# Mutational analysis of a minibinder against FabZ

The target is FabZ from Myxococcia, a 3-hydroxyacyl-ACP dehydratase of bacterial fatty acid synthesis. Its site combines helical surface, a strand and neighboring loops, and a 92-residue minibinder meets it mainly through helices 3 and 4 and a C-terminal loop.

Target sequence: MTDNAAFKPVKDVLPHREPFLFVDEILELTEDTVRARRTVRADEPQFEGHYPGRPIMPGVLLCETVLQAGAYLMATRMGKGSDMKGAPVVTRMNSVKFRRMVTPGDVLEIYSEHKRSMMGAHMLSGSIKCEGKLVCSLEFSVMLVEDEQPST

Starting binder sequence: GEEELEKMSRKELFNRLKEVFGKFSKNPFPSKGIKDIFESVMKYFDDDDDDDDKFTKEEQIINLVNLEASYKFFEKNGEKMEKYYKKYYKKQ

Folding the sequences together gives this model.
């Protein structure tokens, strides 16, 4: 028997949508960790206006990719018998390093891990690999913010 | 592109990164998240070659390229991204 139905679709958990949704599917999920996948397409808007020989995924969007996986993990943790309200909001990033460039066609393995919680802050780390090689890594923190506001 | 960066010294690469960060810092759009990323990366540029915790020259080039691409992305997409970042990032 397969466990393919064990993971809610990303768009059912996260509010993010194209063109700013960077997590395609969840591969593994535990209480403290998430592993996800993204295939980078050539038609993504961040590549518009680049010459064909140099389309590079912006590093800030690689960071966002990790944050979205972390948000998926945190949303899942909040739903497990918890009275917690609100949505995770990123409050800090640090220890950011880029080790490789990412181009269209690359398949990203995305990882986020909850490390600890203190005084309403949740500290996570995460990374992206491509073909088994590290692309980027960072540490980040989130807090739950009540009174959810997509300010439209 | 990268061939030009490979000819630069470590000091020149660091100065180039500071220039890119300066452009971000003057843009009314960049949020605390962008500042955190640049400051975090810059911490690994400012040292000599003997420190295993700092970037090699090749790593400096990789980080600079990733962040220059980020600036170009925000230059073209800033207003769209401002709405997105306000929604998901705590402001300073």
């Amino acid at each position: 028997m397969t466990d393919n139905a064990a993971f809610k679709p990303v768009k059912d958990v996260l509010p993010h949508r194209e063109p700013f949704l960077f997590v395609d599917e969840i591969l593994e999920l535990t209480e403290d960790t998430v592993r996800a996948r993204r295939t980078v397409r050539a038609d993504e808007p961040q590549f518009e206006g680049h010459y064909p020989g140099r389309p590079i995924m912006p590093g800030v969007l690689l960071c966002e990719t990790v944050l979205q996986a972390g948000a998926y993990l945190m949303a899942t943790r909040m739903g497990k018998g918890s009275d917690m309200k609100g949505a995770p909001v990123v409050t800090r990033m640090n220890s950011v390093k880029f080790r490789r460039m990412v181009t269209p066609g690359d398949v990203l393995e995305i990882y986020s891990e909850h490390k600890r919680s203190m005084m309403g802050a949740h500290m996570l780390s995460g990374s992206i690999k491509c073909e088994g090689k590290l692309v980027c890594s960072l540490e980040f923190s989130v807090m739950l913010v009540e009174d959810e506001q997509p300010s439209t | 592109g990268e061939e030009e960066l490979e000819k630069m010294s470590r000091k020149e690469l660091f100065n180039r990164l500071k220039e890119v960060f300066g452009k971000f810092s003057k843009n009314p759009f960049p949020s605390k998240g962008i500042k955190d990323i640049f400051e975090s990366v810059m911490k690994y540029f400012d040292d000599d070659d003997d420190d295993d915790d700092k970037f090699t020259k090749e790593e400096q080039i990789i980080n600079l390229v990733n962040l220059e691409a980020s600036y170009k992305f925000f230059e073209k997409n800033g207003e769209k991204m401002e709405k997105y970042y306000k929604k998901y990032y705590k402001k300073q």

All structures and binding outcomes here are computed predictions, and none has been measured. Each variant is built on and compared with the current lead, initially the starting design. Mutated positions always belong to the binder.

## 1. E59→H/N63→M/Y84→S

In helix 4, E59 forms a salt bridge with target R99, N63 hydrogen-bonds to the target F98 backbone, and Y84 to target H16, E64 and Q68. Relative to the current lead, predicted binding deteriorates. H59 offers R99 only a hydrogen bond, M63 lies against target K97 and F98 without one, and S84 reaches only target F20. The combined loss of polar anchors is a likely cause.

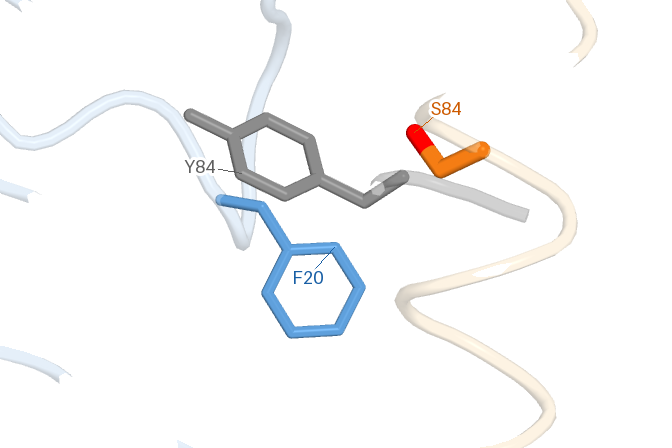
Y84→S near target F20, with the old binder overlaid on the new pose; old side chains are gray, new ones orange and target residues blue. Only one of the repeated predictions is pictured each time, with dashes for its possible hydrogen bonds; the discussion ignores those that don't recur across predictions.

## 2. V41→T/N66→D/F74→V

V41, in helix 3, rests against target V96 and F98; in helix 4, N66 contacts target G59 and F98, and F74 covers target V60. The mutations leave computed affinity about as it is, and the lead stands. T41 hydrogen-bonds to the V96 backbone, D66 keeps a backbone hydrogen bond with G59, and V74 only grazes V60. Small gains may offset the lost packing.

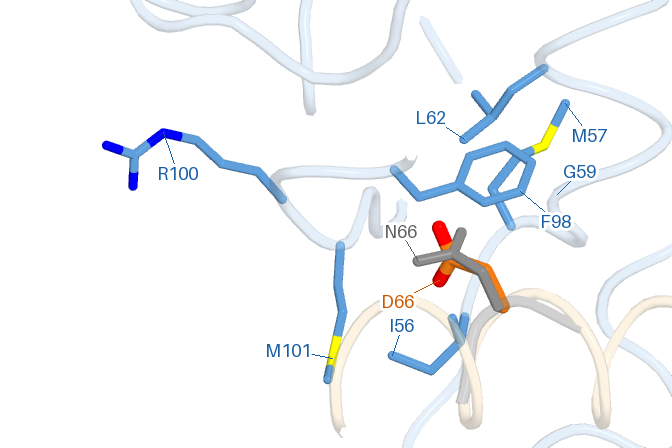
N66→D among target I56, G59, F98 and M101.

## 3. G1→Q/D36→R/E59→D

G1 has no lasting target contact, D36 in helix 3 hydrogen-bonds to the target M93 backbone, and E59 pairs with target R99. The prediction is reduced binding. Q1 reaches target Y51 and D59 preserves the salt bridge, but R36 merely brushes target T91, R92 and M93. Losing the backbone bond while placing a positive charge near R92 may be responsible.

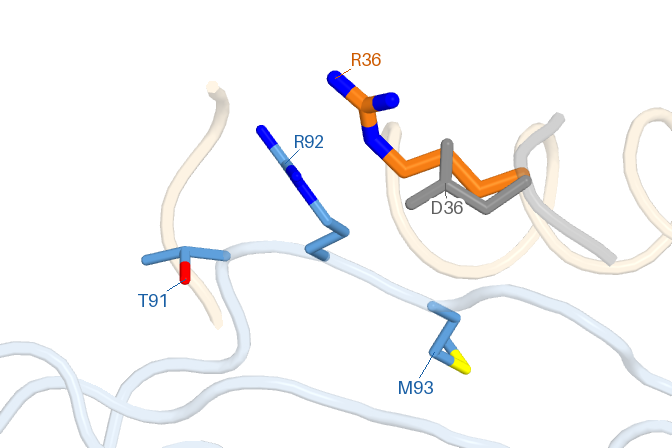
D36→R beside target T91, R92 and M93.

## 4. D36→A/V41→L

D36 bonds to the target M93 backbone, and V41 sits against target V96 and F98. With these mutations applied, binding is expected to fall sharply. A36 touches M93 without the hydrogen bond, L41 scarcely meets V96, and binder I37 and L67 both lose target F98. Helix 3 probably depends on a close fit that a lost anchor and a bulkier side chain disturb.

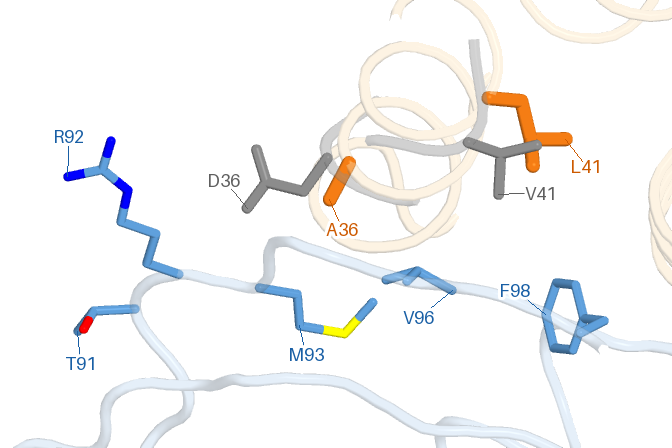
D36→A/V41→L along target T91, R92, M93, V96 and F98.

## 5. N66→L/K90→L/K91→N

N66 contacts target G59 and F98. In the terminal loop, K90 bonds backbone to backbone with target V90 and leans on target T91, while K91 has no persistent partner. Predicted binding improves, and this variant becomes the current lead. L66 keeps the G59 backbone bond and lies against target F98 and M101; binder I62 also gains M101, and A69 gains target P58. L90 and N91 behave like their predecessors. Leucine plausibly suits the nonpolar patch around position 66, although its contribution is not isolated.

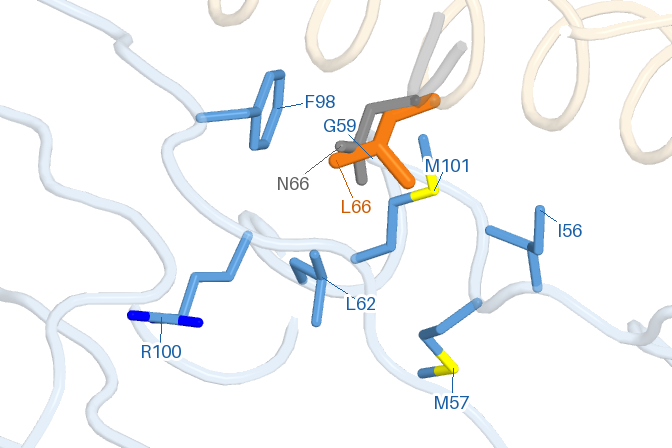
N66→L among target I56, G59, F98 and M101.

## 6. L67→R/Y85→F/L90→D

In helix 4, L67 contacts target F98 and Y85 lightly touches target E64; L90 lies along target V90 and T91. The mutations greatly weaken computed affinity. No reliable pose emerges, so new contacts cannot be assigned. Replacing two leucines with charged residues at the interface is a plausible cause.

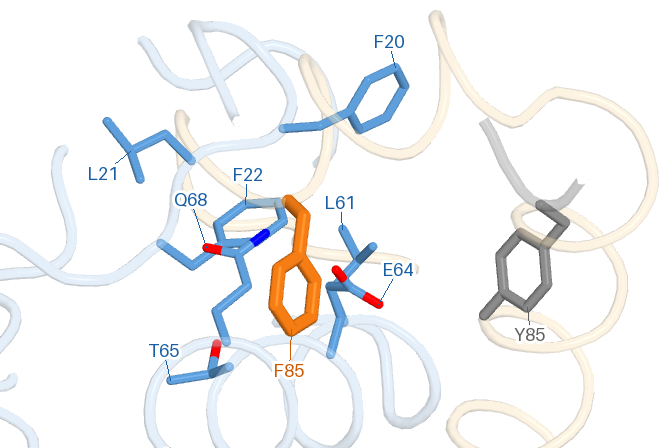
Y85→F near target F20, L61, E64 and Q68, with the variant overlaid on the earlier pose.

## 7. K32→R/I34→K/S40→E

In helix 3, K32 hydrogen-bonds to the target T91 backbone, I34 covers target V60, and S40 bonds to the backbone of target S95 and V96. The prediction is much poorer binding. R32 and K34 find no stable partner, and E40 contacts target R92 instead. Glutamate is probably too long for the close approach serine makes, and lysine is a poor match for nonpolar V60.

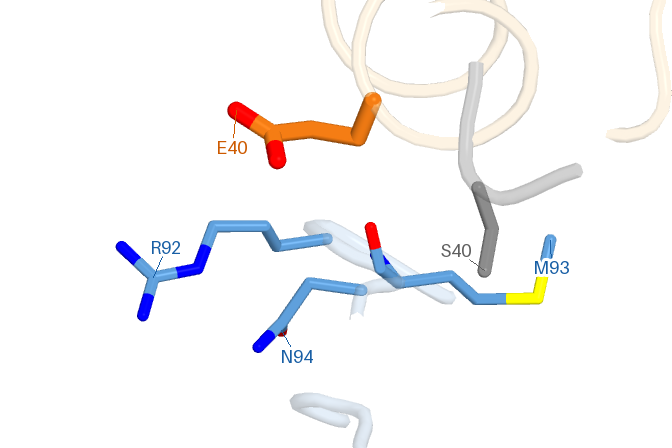
S40→E near target R92, M93 and N94, with the old binder overlaid on the new pose.

## 8. N63→R/Y84→W

N63 hydrogen-bonds to the target F98 backbone, and Y84 to target H16 and E64. With these changes, binding is expected to drop steeply. R63 still touches F98 and W84 meets target H16 and F20, but those hydrogen bonds vanish, and binder I62 and L67 lose F98. As in variant 1, packing alone seems unable to replace the polar contacts at these positions.

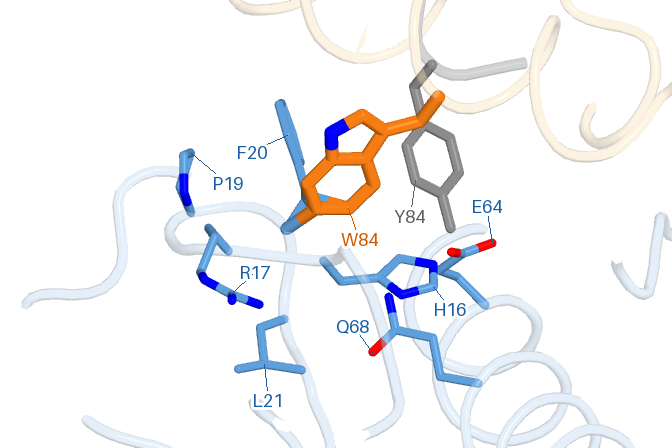
Y84→W among target H16, F20, E64 and Q68.

## 9. K32→H/E68→Y/K72→Q

K32 bonds to the target T91 backbone; in helix 4, E68 hydrogen-bonds to target Y51 and K72 rests on target H50. Against the current lead, predicted binding declines. H32 and Q72 only skim their former partners, and Y68 makes no lasting contact. The cost may be spread across these weakened interactions.

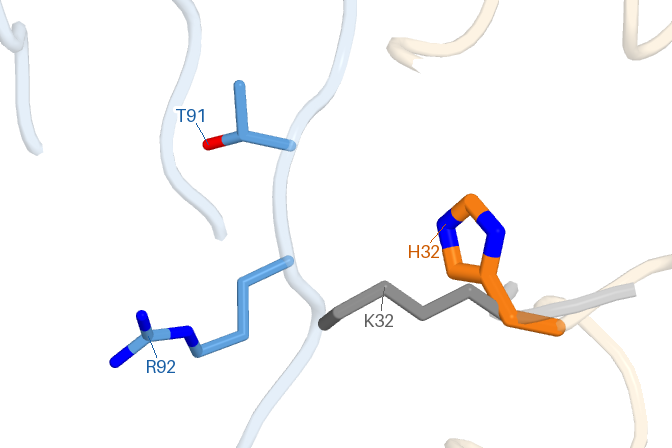
K32→H beside target T91 and R92.

## 10. I34→M/E59→H/S70→P

I34 covers target V60, E59 pairs with target R99, and S70 in helix 4 hydrogen-bonds to the backbone of target G59 and V60. The mutations weaken computed affinity severely. M34 retains V60, but H59 touches R99 without a salt bridge, and P70 shifts to target P58. Proline lacks the serine hydroxyl and tends to distort helices, making it a likely contributor.

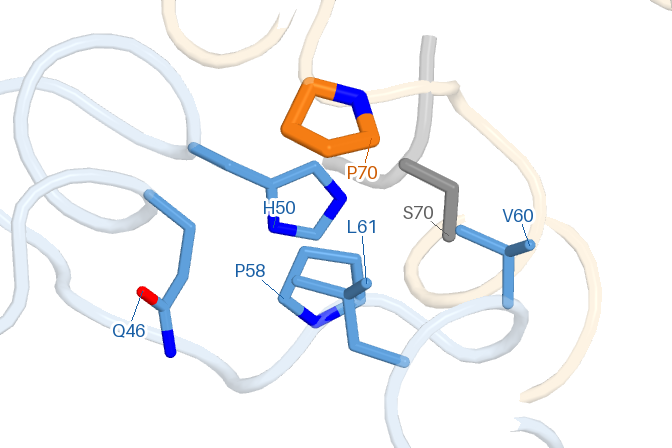
S70→P near target P58, V60 and L61, with the old binder overlaid on the new pose.

## 11. I62→M/E68→A/A69→G

In helix 4, I62 spans target F98 through M101, E68 bonds to target Y51, and A69 contacts target H50 and P58. The prediction is a large reduction in binding. M62 loses F98, and A68 hardly reaches Y51. The binder backbone at V65 and G69 now bonds to Y51, while binder Y84 loses its hydrogen bonds. Removing side-chain bulk may let the helix settle differently, disturbing distant anchors.

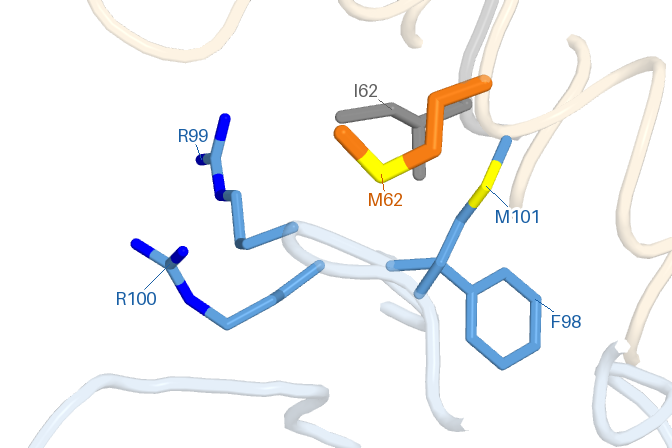
I62→M beside target F98, R99, R100 and M101.

## 12. E59→P/L90→I

E59 pairs with target R99, and L90 lies along target V90 and T91. With both replaced, binding is expected to weaken. I90 keeps the backbone bond and adds target V89, whereas P59 makes only glancing contact with target F98 and R99. The lost salt bridge and a proline within helix 4 are the likelier causes.

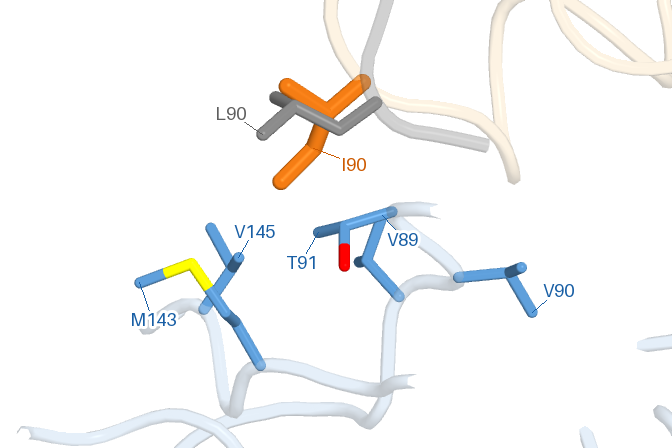
L90→I beside target V89, V90 and T91.

## 13. D36→I/L66→I/E68→M

D36 and E68 hydrogen-bond to target M93 and Y51, respectively, and L66 contacts target G59, F98 and M101. Relative to the current lead, predicted binding worsens. I66 keeps the same partners, but I36 and M68 lose the hydrogen bonds, and binder I62 loses target F98, R100 and M101. Added hydrophobicity apparently does not compensate.

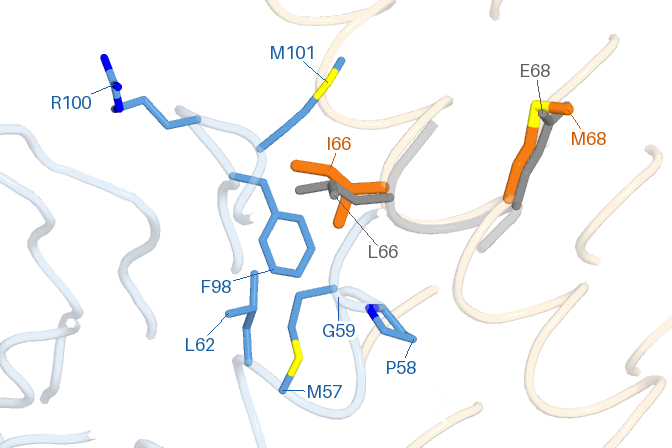
L66→I/E68→M near target P58, G59, F98 and M101.

## 14. S40→M/F55→R/E59→I

S40 bonds to the backbone of target S95 and V96, loop residue F55 lies against target K97, and E59 pairs with target R99. The mutations cut computed affinity drastically. The pose is too uncertain to interpret. Methionine may crowd the target backbone, while the other changes add positive charge and remove negative charge beside a basic stretch.

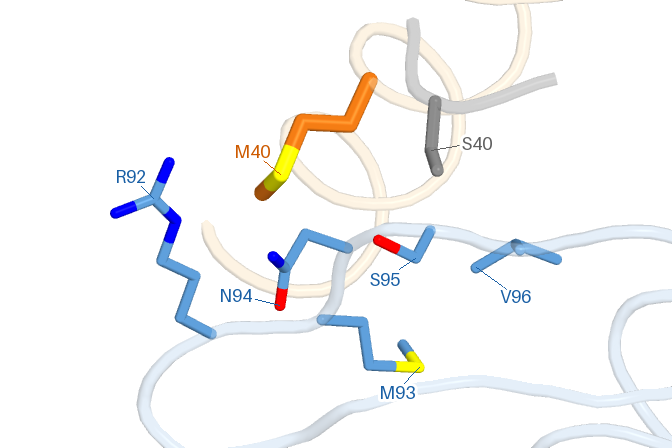
S40→M near target N94, S95 and V96, with the variant overlaid on the earlier pose.

## 15. E59→M/A69→I/Y89→M

E59 pairs with target R99, A69 sits against target H50 and P58, and loop residue Y89 contacts target V90 and M93. The prediction is far weaker binding. No dependable placement is found, so contacts cannot explain the result. The missing acid and extra bulk at position 69 are possible causes.

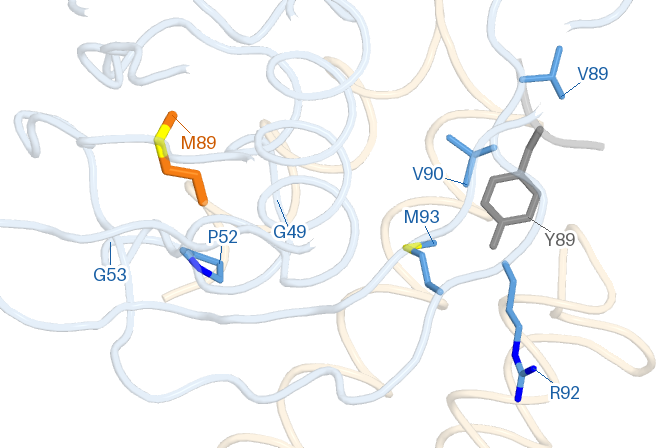
Y89→M near target V90, R92 and M93, with the variant overlaid on the earlier pose.

## 16. K80→E/Y89→H

K80, in helix 4, rests on target F20, and Y89 contacts target V90 and M93. With these mutations applied, binding is expected to strengthen, and the variant becomes the current lead. E80 retains F20, while H89 keeps V90 and gains a hydrogen bond to target E64, although binder Y84 loses its bond to target H16. A donor facing the E64 carboxylate is a plausible benefit, but the charge reversal at position 80 may also contribute.

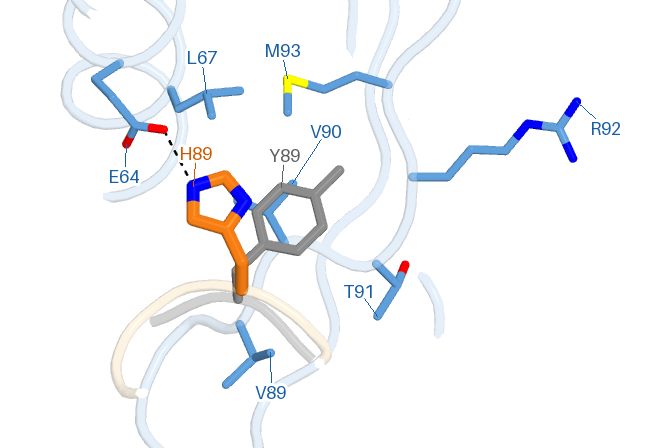
Y89→H among target E64, L67, V90 and M93.

## 17. V65→T/F73→L/N77→H

In helix 4, V65 contacts target M101, F73 meets target F20, Q46, P58 and L61, and N77 has no regular partner. Predicted binding remains about the same, so the lead is retained. T65 keeps M101, though binder L66 loses it; L73 gives up only F20, and H77 grazes target P45 and E48. Similar shape at 65 and retained hydrophobicity at 73 probably explain the tolerance.

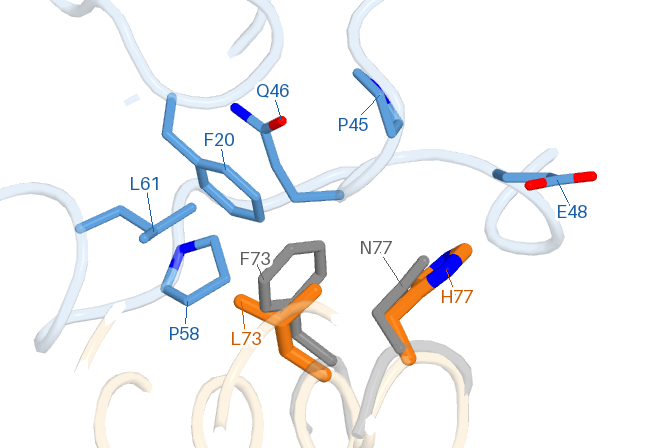
F73→L/N77→H near target F20, P45, Q46, E48, P58 and L61.

## 18. R10→K/V65→T/F73→L

R10, in helix 2, makes no sustained target contact; V65 touches target M101, and F73 meets target F20, Q46, P58 and L61. The mutations leave computed affinity essentially unchanged and are not carried forward. K10 remains unengaged, and T65 and L73 behave as in variant 17. Binder K32 approaches the like-charged target R92 without evident cost. The repeat suggests that the shared pair is tolerated.

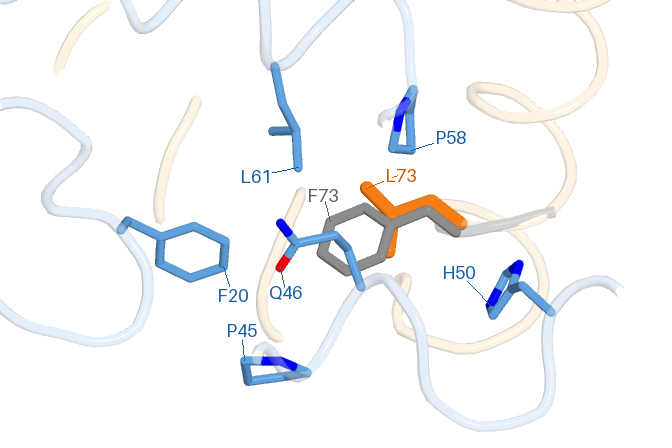
F73→L among target F20, Q46, P58 and L61.

## Final design and target preferences

The best design is variant 16, which carries N66→L/K80→E/Y89→H/K90→L/K91→N. It has a confidently modelled interface and is predicted to bind better than the starting design.

Final binder sequence: GEEELEKMSRKELFNRLKEVFGKFSKNPFPSKGIKDIFESVMKYFDDDDDDDDKFTKEEQIINLVLLEASYKFFEKNGEEMEKYYKKYHLNQ

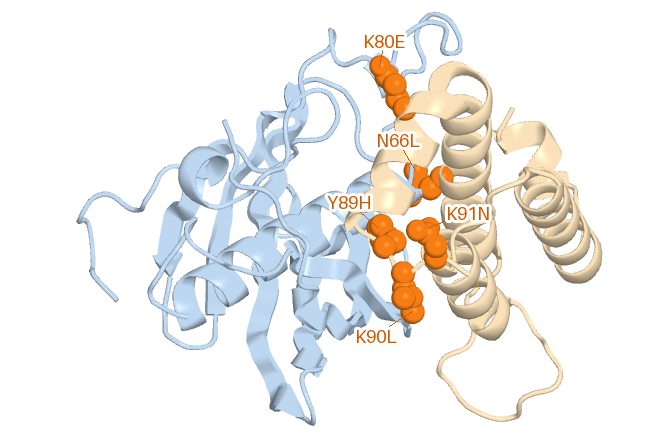
The final complex, with the target pale blue, the binder pale orange and side chains that differ from the start as orange spheres.

Because mutations were tested in groups, preferences at single positions remain inferences. The predictions favor a binder that hydrogen-bonds to exposed target backbone: K32 to target T91, D36 to M93, a small S40 to S95 and V96, N63 to F98, and S70 to G59 and V60. They also favor a closely fitted hydrophobic core, with binder I34 and I37 against target V60, and binder V41, I62, L66 and L67 around target F98.

At the edges, the models favor binder E59 opposite target R99, and binder Y84 and H89 as donors to target E64, with binder Y88 and L90 pairing along the target V90 backbone. Threonine at binder position 65 and leucine at 73 appear acceptable. The predictions argue against enlarging binder positions 40 and 41, placing charges at 34 and 67, introducing proline into helix 4, and trading hydrogen-bonding side chains for bulk alone.